# Nanobody swaps against an Exiguobacterium DUF4275 protein

The target is a DUF4275 family protein from an unclassified Exiguobacterium.

Target sequence: MEQLIRQLTFKRVGVTLVESGGRLLRERWRNTFLDEGRQVRPFLWEQLLESDVKGTKADDAFNRAKTWKCYLFFESSTDIAILDFSQSKLVKRSDFVVWESEYADLYIVDEHMTWTYVVPHEQEYGPYFIKRIKGEPK

Starting nanobody, numbered sequentially along the chain: QVQLQESGGGLVQPGGSLRLSCAASGTTISNLVLGWYRQAPGKERELVASILPADLLDYAESVEGRFTISRDNVKNTLYLQMNSLKPEDTAMYYCRDFTNGSWGQGTQVTVSS

This is the structural model for those sequences.
Amino acid sequence: MEQLIRQLTFKRVGVTLVESGGRLLRERWRNTFLDEGRQVRPFLWEQLLESDVKGTKADDAFNRAKTWKCYLFFESSTDIAILDFSQSKLVKRSDFVVWESEYADLYIVDEHMTWTYVVPHEQEYGPYFIKRIKGEPK
Amino acid sequence: QVQLQESGGGLVQPGGSLRLSCAASGTTISNLVLGWYRQAPGKERELVASILPADLLDYAESVEGRFTISRDNVKNTLYLQMNSLKPEDTAMYYCRDFTNGSWGQGTQVTVSS
Repeated sequence: MEQLIRQLTFKRVGVTLVESGGRLLRERWRNTFLDEGRQVRPFLWEQLLESDVKGTKADDAFNRAKTWKCYLFFESSTDIAILDFSQSKLVKRSDFVVWESEYADLYIVDEHMTWTYVVPHEQEYGPYFIKRIKGEPK
Repeated sequence: QVQLQESGGGLVQPGGSLRLSCAASGTTISNLVLGWYRQAPGKERELVASILPADLLDYAESVEGRFTISRDNVKNTLYLQMNSLKPEDTAMYYCRDFTNGSWGQGTQVTVSS
């Protein structure tokens, strides 16, 4: 986590770490952004609803949508963080790439579950950006 | 300097209730990430409940349905309402401000017949 915090702090992103938390956060995120027909896949980012917003387009969409507070969680770690983008620079996928395998697959969501930005550990996939409008069909 | 002061601990019989308070000074608690930890003798400190932005509440599975975290922004105080207490809930309880990394000194809760 130290490397990721350093990279984000360089981009003026505020980081508040909550160790071993976020069980209900993850549950709410899964209910909002996953396709139930893909639950057999091993990683959460493989179970996402389909999105046309990938790669650099996902970075652009994230930069337009990021708010002063978002949640961050991981595939392999039980840690969560609160990210504050109110004073941040523009970010891109490489700002989230770290050597620590526990933090290599990461998920960012706004506090109201209206969008998510997803960075898989495998460089050939993603990042993904998914927006949900409350009340609309998946 | 952020300072946190817990109160409301004590001795209670199984099935009883207590309300813990954490009074904050040196900061306002609105929009902070706050929580309660506990540590039983010989065990590691564990997260019991947290209140995240947009009032997203999170609870340890062992206390869900029995404990309620809340805050009063006017009184600048974090609360933990503990109902249906069990001997396993016996611990020193600490409030934490995750945003600033501050801890309280703790308040003892003892559940014994």

All structures and outcomes here are computed predictions, and none has been measured.

## Leu32Asn

The binder's Leu32, in CDR1, has no lasting contact with the target. Swapping it for asparagine is predicted to be advantageous, and this candidate becomes the running best. Asn32 makes no lasting contact either, so the interface does not explain the gain.

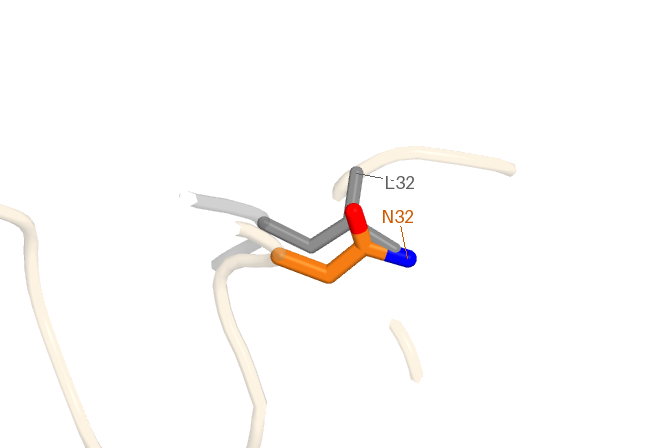
Leu32Asn is shown with the old side chain in gray and the new one in orange; target residues are blue in close-ups, but none is near enough to appear here. Throughout, dashed lines are the polar contacts of just the one model drawn; the text follows the consensus of the predictions, so the two can differ.

## Leu56Asn + Leu57Ile + Phe98Met

In the binder's CDR2, Leu56 rests against target Leu25, Arg28 and Tyr71, while Leu57 only grazes target Leu24. Phe98, in CDR3, lies on target Val18. The combination is predicted to be severely damaging and is dropped. No reliable binding pose emerges. Putting a polar amide on a largely nonpolar patch at position 56 may contribute, but the three swaps cannot be separated.

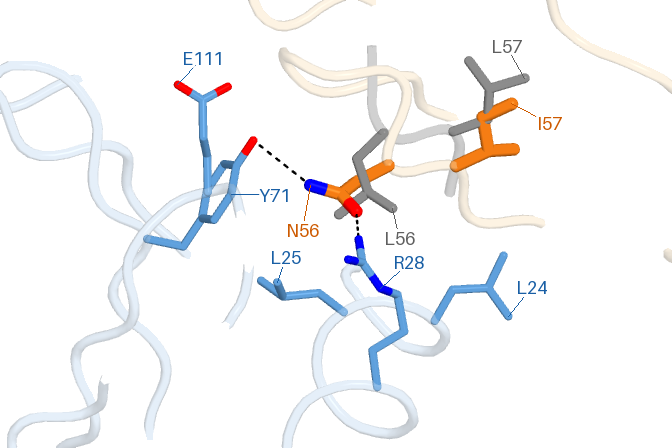
Leu56Asn and Leu57Ile are shown with target Leu24, Leu25, Arg28, Tyr71 and Glu111.

## Leu52Gln + Tyr59Met + Phe98Pro

The binder's Leu52, in CDR2, contacts target Tyr71 and Ile80. Tyr59 hydrogen-bonds through its backbone to target Arg23, and Phe98 covers target Val18. This candidate is also predicted to be severely damaging, so the running best stands. Its placement on the target is uncertain. Glutamine brings polarity to a hydrophobic contact, and proline removes a ring while constraining CDR3; either could be responsible, as could the methionine.

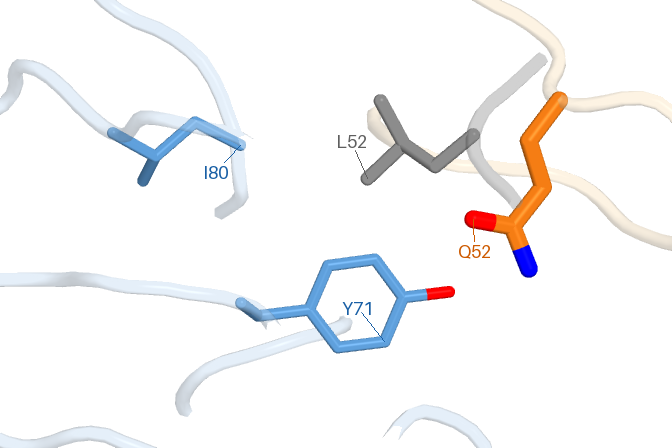
Leu52Gln, laid onto the earlier design's pose, is shown with target Tyr71 and Ile80.

## Asp58Ala

The binder's Asp58, in CDR2, nestles against target Gly22, Arg23 and Leu24, and hydrogen-bonds to the backbone of Arg23, Leu24 and Leu25. Alanine is predicted to be highly damaging and is not kept. The model no longer settles on a pose. These target residues begin a helix, where exposed backbone NH groups suit a carboxylate. Alanine cannot accept their hydrogen bonds, which probably costs the binder an anchor.

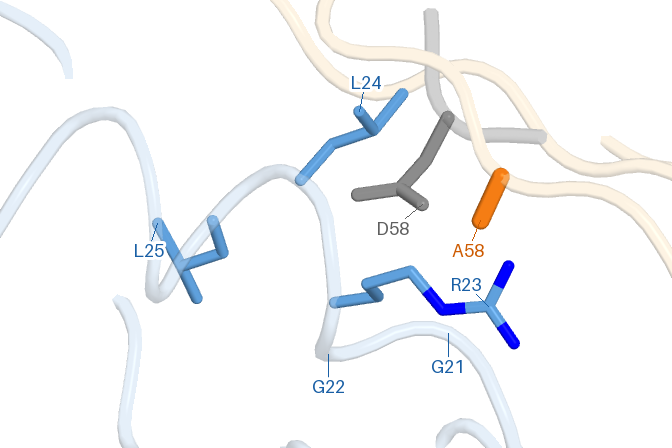
Asp58Ala is shown with the target stretch from Gly21 to Leu25.

## Leu57Ser

The binder's Leu57 has only a glancing contact with target Leu24. Serine here is predicted to be severely damaging, leaving the running best unchanged. No dependable complex is obtained, and so small a contact cannot account for that. Leucine may instead support the shape of CDR2 next to Asp58.

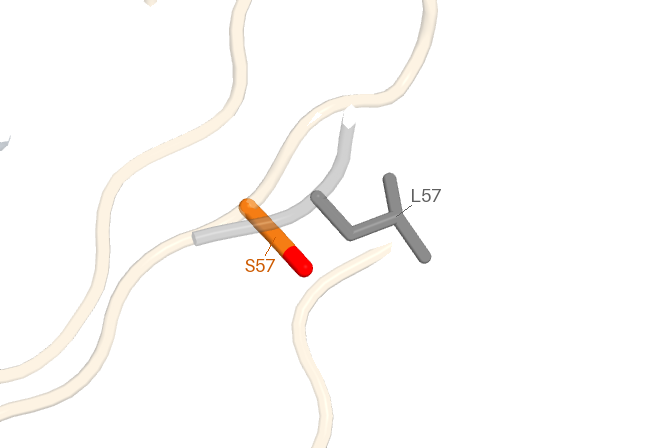
Leu57Ser is shown with no target residue close enough to be drawn.

## Leu52Phe

The binder's Leu52 sits against Tyr71 and Ile80, both on target strands. The swap to phenylalanine is predicted to be highly damaging and is discarded. The candidate has no well-defined pose. Since both side chains are hydrophobic, shape is the likelier problem: a larger, rigid ring may not fit where branched leucine does.

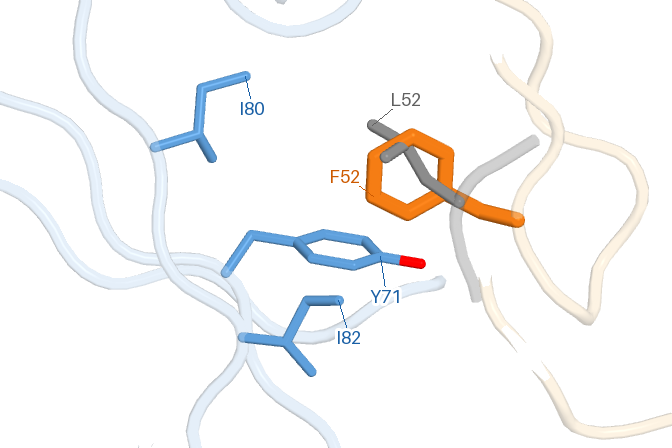
Leu52Phe is shown with target Tyr71, Ile80 and Ile82.

## Pro53Phe + Phe98Tyr + Thr99Val

The binder's Pro53, in CDR2, contacts target Lys69, Tyr71 and Ile82, with a backbone hydrogen bond to Tyr71. In CDR3, Phe98 meets target Val18 and Thr99 brushes target Thr16. Together the swaps are predicted to be damaging, and none is carried forward.

Each new residue keeps its predecessor's partners, but nearby contacts shift. Binder Leu52 loses target Ile80, binder Ala54 loses target Glu111, and Asp58 trades its hydrogen bond to the target's Leu24 backbone for one to Gly22. This suggests that CDR2 is seated differently, though no single swap can be blamed.

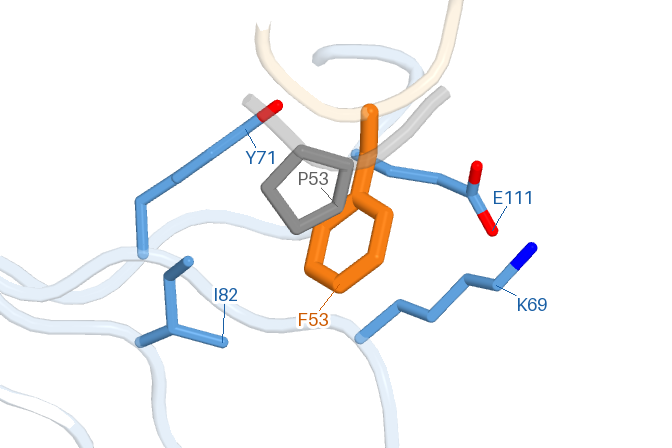
Pro53Phe is shown with target Lys69, Tyr71, Ile82 and Glu111.

## Pro53Leu + Ala54Asn + Asp58Asn

All three positions are in the binder's CDR2. Pro53 lies on target Lys69, Tyr71 and Ile82, Ala54 touches target Glu111, and Asp58 holds the start of the target helix. The prediction is that this set is severely damaging, and it is rejected.

Leu53 keeps proline's contacts and adds target Glu111, while Asn54 hydrogen-bonds to target His112. Asn58 gives up all three bonds to the helix and binds the backbone of target Gly21 instead. The binder's framework Glu64 also loses target Leu24. Release of the helix is a plausible cause, although this candidate does not isolate it.

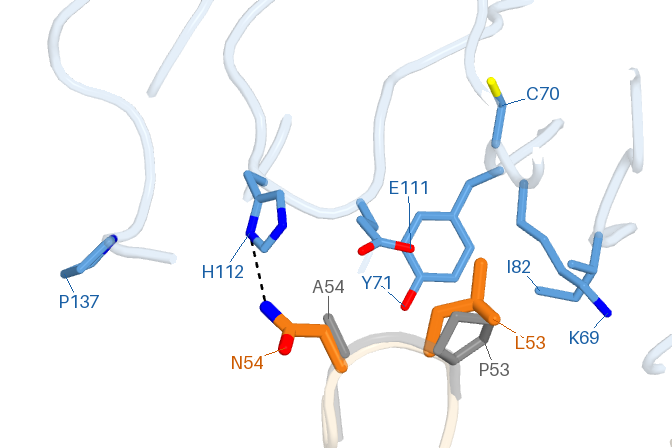
Pro53Leu and Ala54Asn are shown with target residues including Lys69, Tyr71, Ile82, Glu111 and His112.

## Leu56Phe

The binder's Leu56 spans target Leu25 and Arg28 in the helix and Tyr71 on a strand. Phenylalanine is predicted to be advantageous and joins Asn32 in the running best. The ring lies against target Leu24 and Leu25, leaving Arg28 and Tyr71. Its broad nonpolar face probably covers the two helix leucines better than the old side chain could.

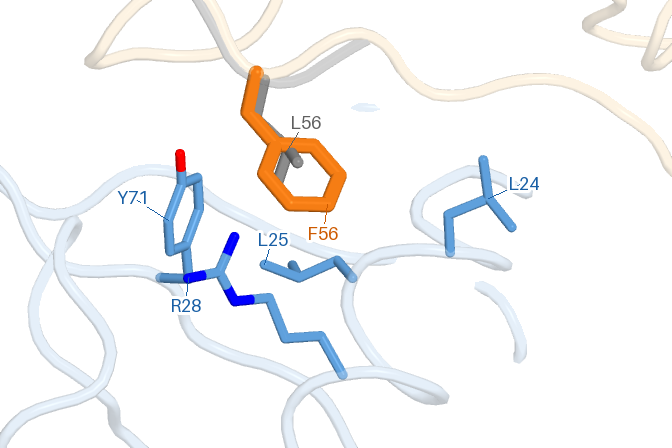
Leu56Phe is shown with target Leu24, Leu25, Arg28 and Tyr71.

## Ala54Gly

The binder's Ala54 rests against Glu111 in a target loop. Removing its methyl group is predicted to be damaging, so alanine stays. Gly54 only skims target Lys69 and Glu111. In this setting, the likely cost is a small lost contact with nothing to replace it.

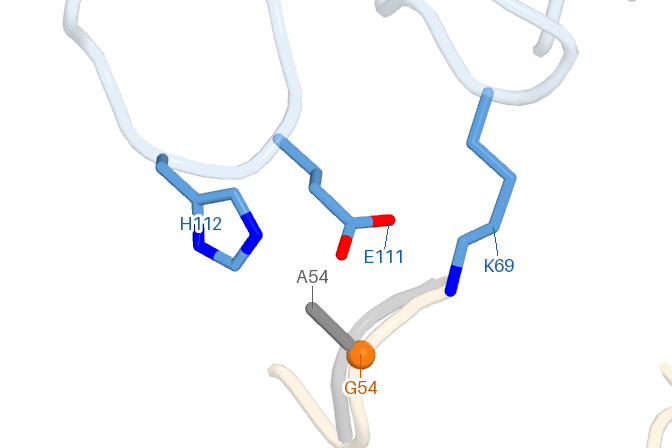
Ala54Gly is shown with target Lys69, Glu111 and His112.

## Asp58Asn

The binder's Asp58, bonded to the backbone of target Arg23, Leu24 and Leu25, is now changed on its own. Asparagine is predicted to be severely damaging and is not adopted. No credible pose remains. The amide is close to aspartate in size, but it is neutral and replaces one acceptor oxygen with a donor. Taken with the alanine result, this suggests that the helix start needs the carboxylate itself.

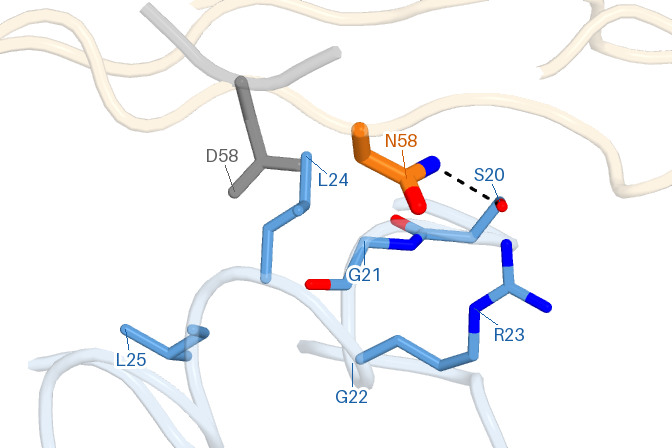
Asp58Asn is shown with the target stretch from Ser20 to Leu25.

## Phe98Tyr

The binder's Phe98 lies on Val18 in a target strand. Adding a hydroxyl is predicted to be damaging, and the running best keeps phenylalanine. Tyr98 still contacts Val18, binder Leu52 now reaches it too, and binder Leu47 picks up target Ser20 and Gly21. These added contacts do not explain the decline, though the hydroxyl may be poorly accommodated beside a nonpolar partner.

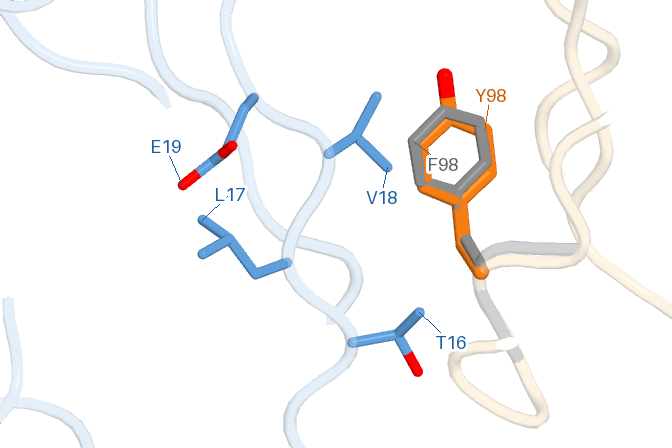
Phe98Tyr is shown with target Thr16, Leu17, Val18 and Glu19.

## Phe98Gly

This candidate removes the binder side chain that covers target Val18. Glycine is predicted to be highly damaging and is set aside. The binder's position becomes uncertain. Losing the ring probably uncovers Val18 and loosens CDR3, which fits a preference for a large, nonpolar residue here.

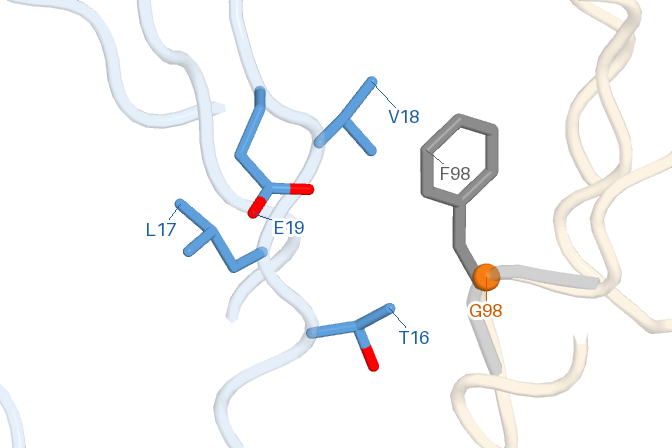
Phe98Gly, laid onto the earlier design's pose, is shown with target Thr16, Leu17, Val18 and Glu19.

## Val33Leu + Pro53Leu + Ala54Gly

The binder's Val33, in CDR1, makes only faint contact with target Val18 and Ile82. Pro53 meets target Lys69, Tyr71 and Ile82, and Ala54 touches target Glu111. This combination is predicted to be advantageous, and all three swaps enter the running best.

Leu33 settles against target Thr16 and Ile82. Leu53 retains proline's partners and the backbone bond to Tyr71, and adds target Cys70 and Glu111. Gly54 forms a backbone hydrogen bond to Glu111, while binder Leu52 loses target Ile80. Because Ala54Gly alone is predicted to be damaging, the gain appears to depend on one or both leucines. They may fill the strand surface better and let the loop approach Glu111 differently.

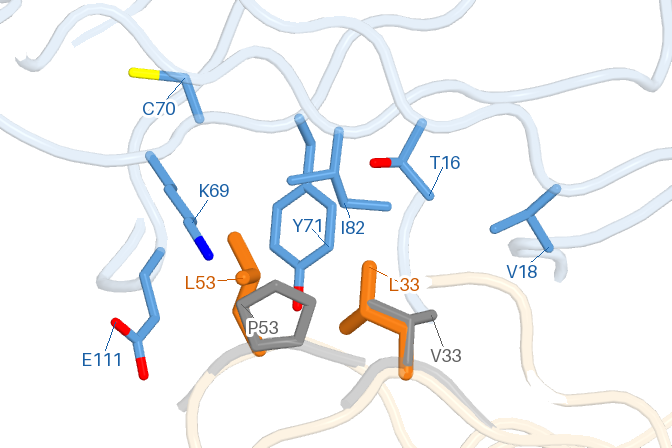
Pro53Leu and Val33Leu are shown with target residues including Thr16, Lys69, Cys70, Tyr71, Ile82 and Glu111.

## Phe56Tyr + Leu57Arg + Asp58Gly

In the running best, binder Phe56 contacts target Leu24, Leu25 and Arg28, Leu57 grazes Leu24, and Asp58 bonds to the helix backbone. These swaps are predicted to be severely damaging and go no further. No trustworthy pose is found. The result agrees with the earlier single swaps at positions 57 and 58, and says little about tyrosine at 56.

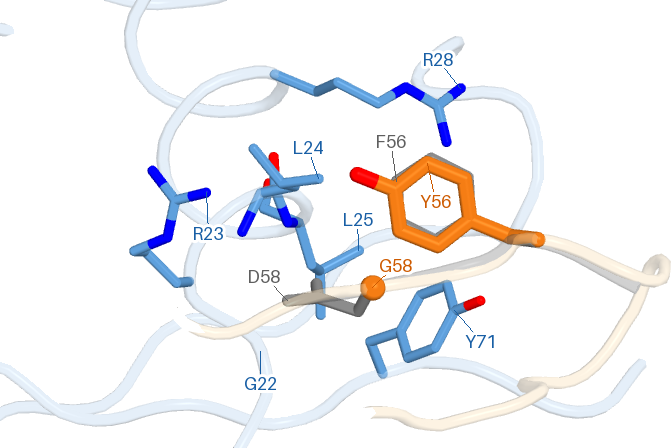
Asp58Gly and Phe56Tyr, laid onto the earlier design's pose, are shown with target Gly22, Arg23, Leu24, Leu25, Arg28 and Tyr71.

## Leu33Val + Leu53Pro + Phe56Leu

Three binder positions return to their starting residues while Gly54 stays. Leu33 touches target Thr16 and Ile82, Leu53 spans target Lys69, Cys70, Tyr71, Ile82 and Glu111, and Phe56 lies along the target helix. The reversal is predicted to be highly damaging, so the larger residues remain.

Val33 keeps both partners, but Pro53 loses Cys70 and Glu111. Leu56 exchanges target Leu24 for Tyr71, and binder Leu52 regains target Ile80. Smaller side chains probably cover the surface less fully, although their individual shares are unknown.

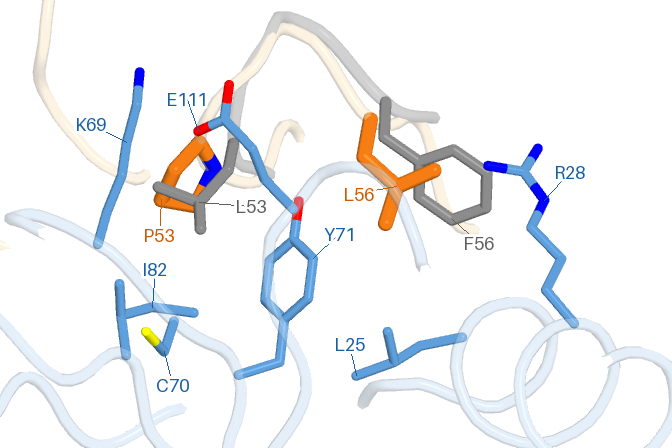
Leu53Pro and Phe56Leu are shown with target residues including Leu25, Arg28, Cys70, Tyr71, Ile82 and Glu111.

## Gly54Val + Asp58Glu + Tyr59Asp

The binder's Gly54 and Tyr59 use their backbones to hydrogen-bond to target Glu111 and Arg23, respectively, while Asp58 caps the target helix. The candidate is predicted to be severely damaging, and the running best holds. The complex has no convincing pose. Glutamate keeps the charge but may overshoot the helix backbone, and valine may strain the loop; neither is tested alone.

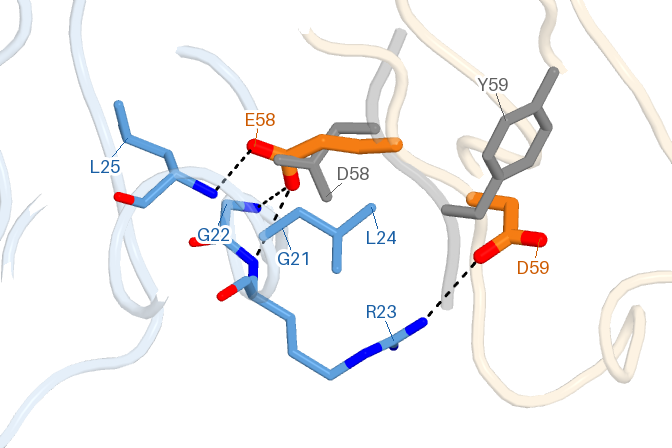
Asp58Glu and Tyr59Asp are shown with the target stretch from Gly21 to Leu25.

## The resulting design and the target's preferences

The overall best carries Leu32Asn + Val33Leu + Pro53Leu + Ala54Gly + Leu56Phe. It is predicted to be far better than the start, with a confidently modelled interface.

Final sequence: QVQLQESGGGLVQPGGSLRLSCAASGTTISNNLLGWYRQAPGKERELVASILLGDFLDYAESVEGRFTISRDNVKNTLYLQMNSLKPEDTAMYYCRDFTNGSWGQGTQVTVSS

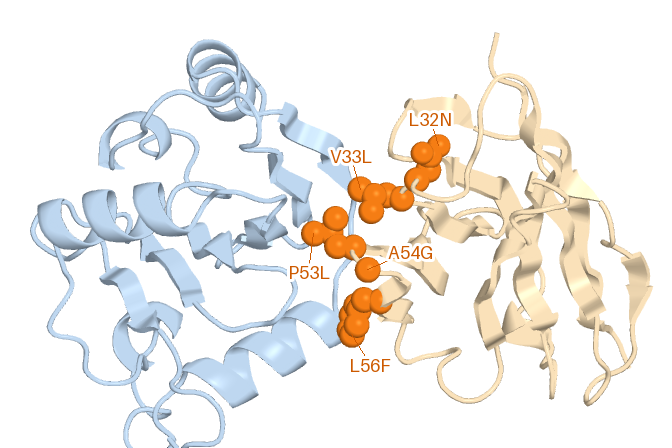
The whole final complex is shown with the target in pale blue, the binder in pale orange and the side chains that differ from the start as orange spheres.

The predictions favor an interface carried mainly by CDR2. At the target helix, they call for binder Asp58 on the backbone of Arg23 to Leu25, and Phe56 over the leucines. Target Arg23 also engages the binder's Tyr59 backbone, touches Glu61 and forms a salt bridge with Glu64, while binder Tyr37 bonds to the backbone of target Glu19. None of these supporting residues is tested alone.

On the target strands, the predictions favor well-fitted nonpolar side chains: binder Leu52 on Tyr71, Phe98 on Val18, and Leu33 and Leu53 around Ile82. The last two are supported only as a group with Gly54. Binder Asn32 and Leu57 are also preferred, for reasons their contacts do not reveal.

The swaps to avoid, by these predictions, are those that remove the carboxylate at 58, put phenylalanine at 52 or serine at 57, replace Phe98 with tyrosine or glycine, or introduce Gly54 without the accompanying leucines.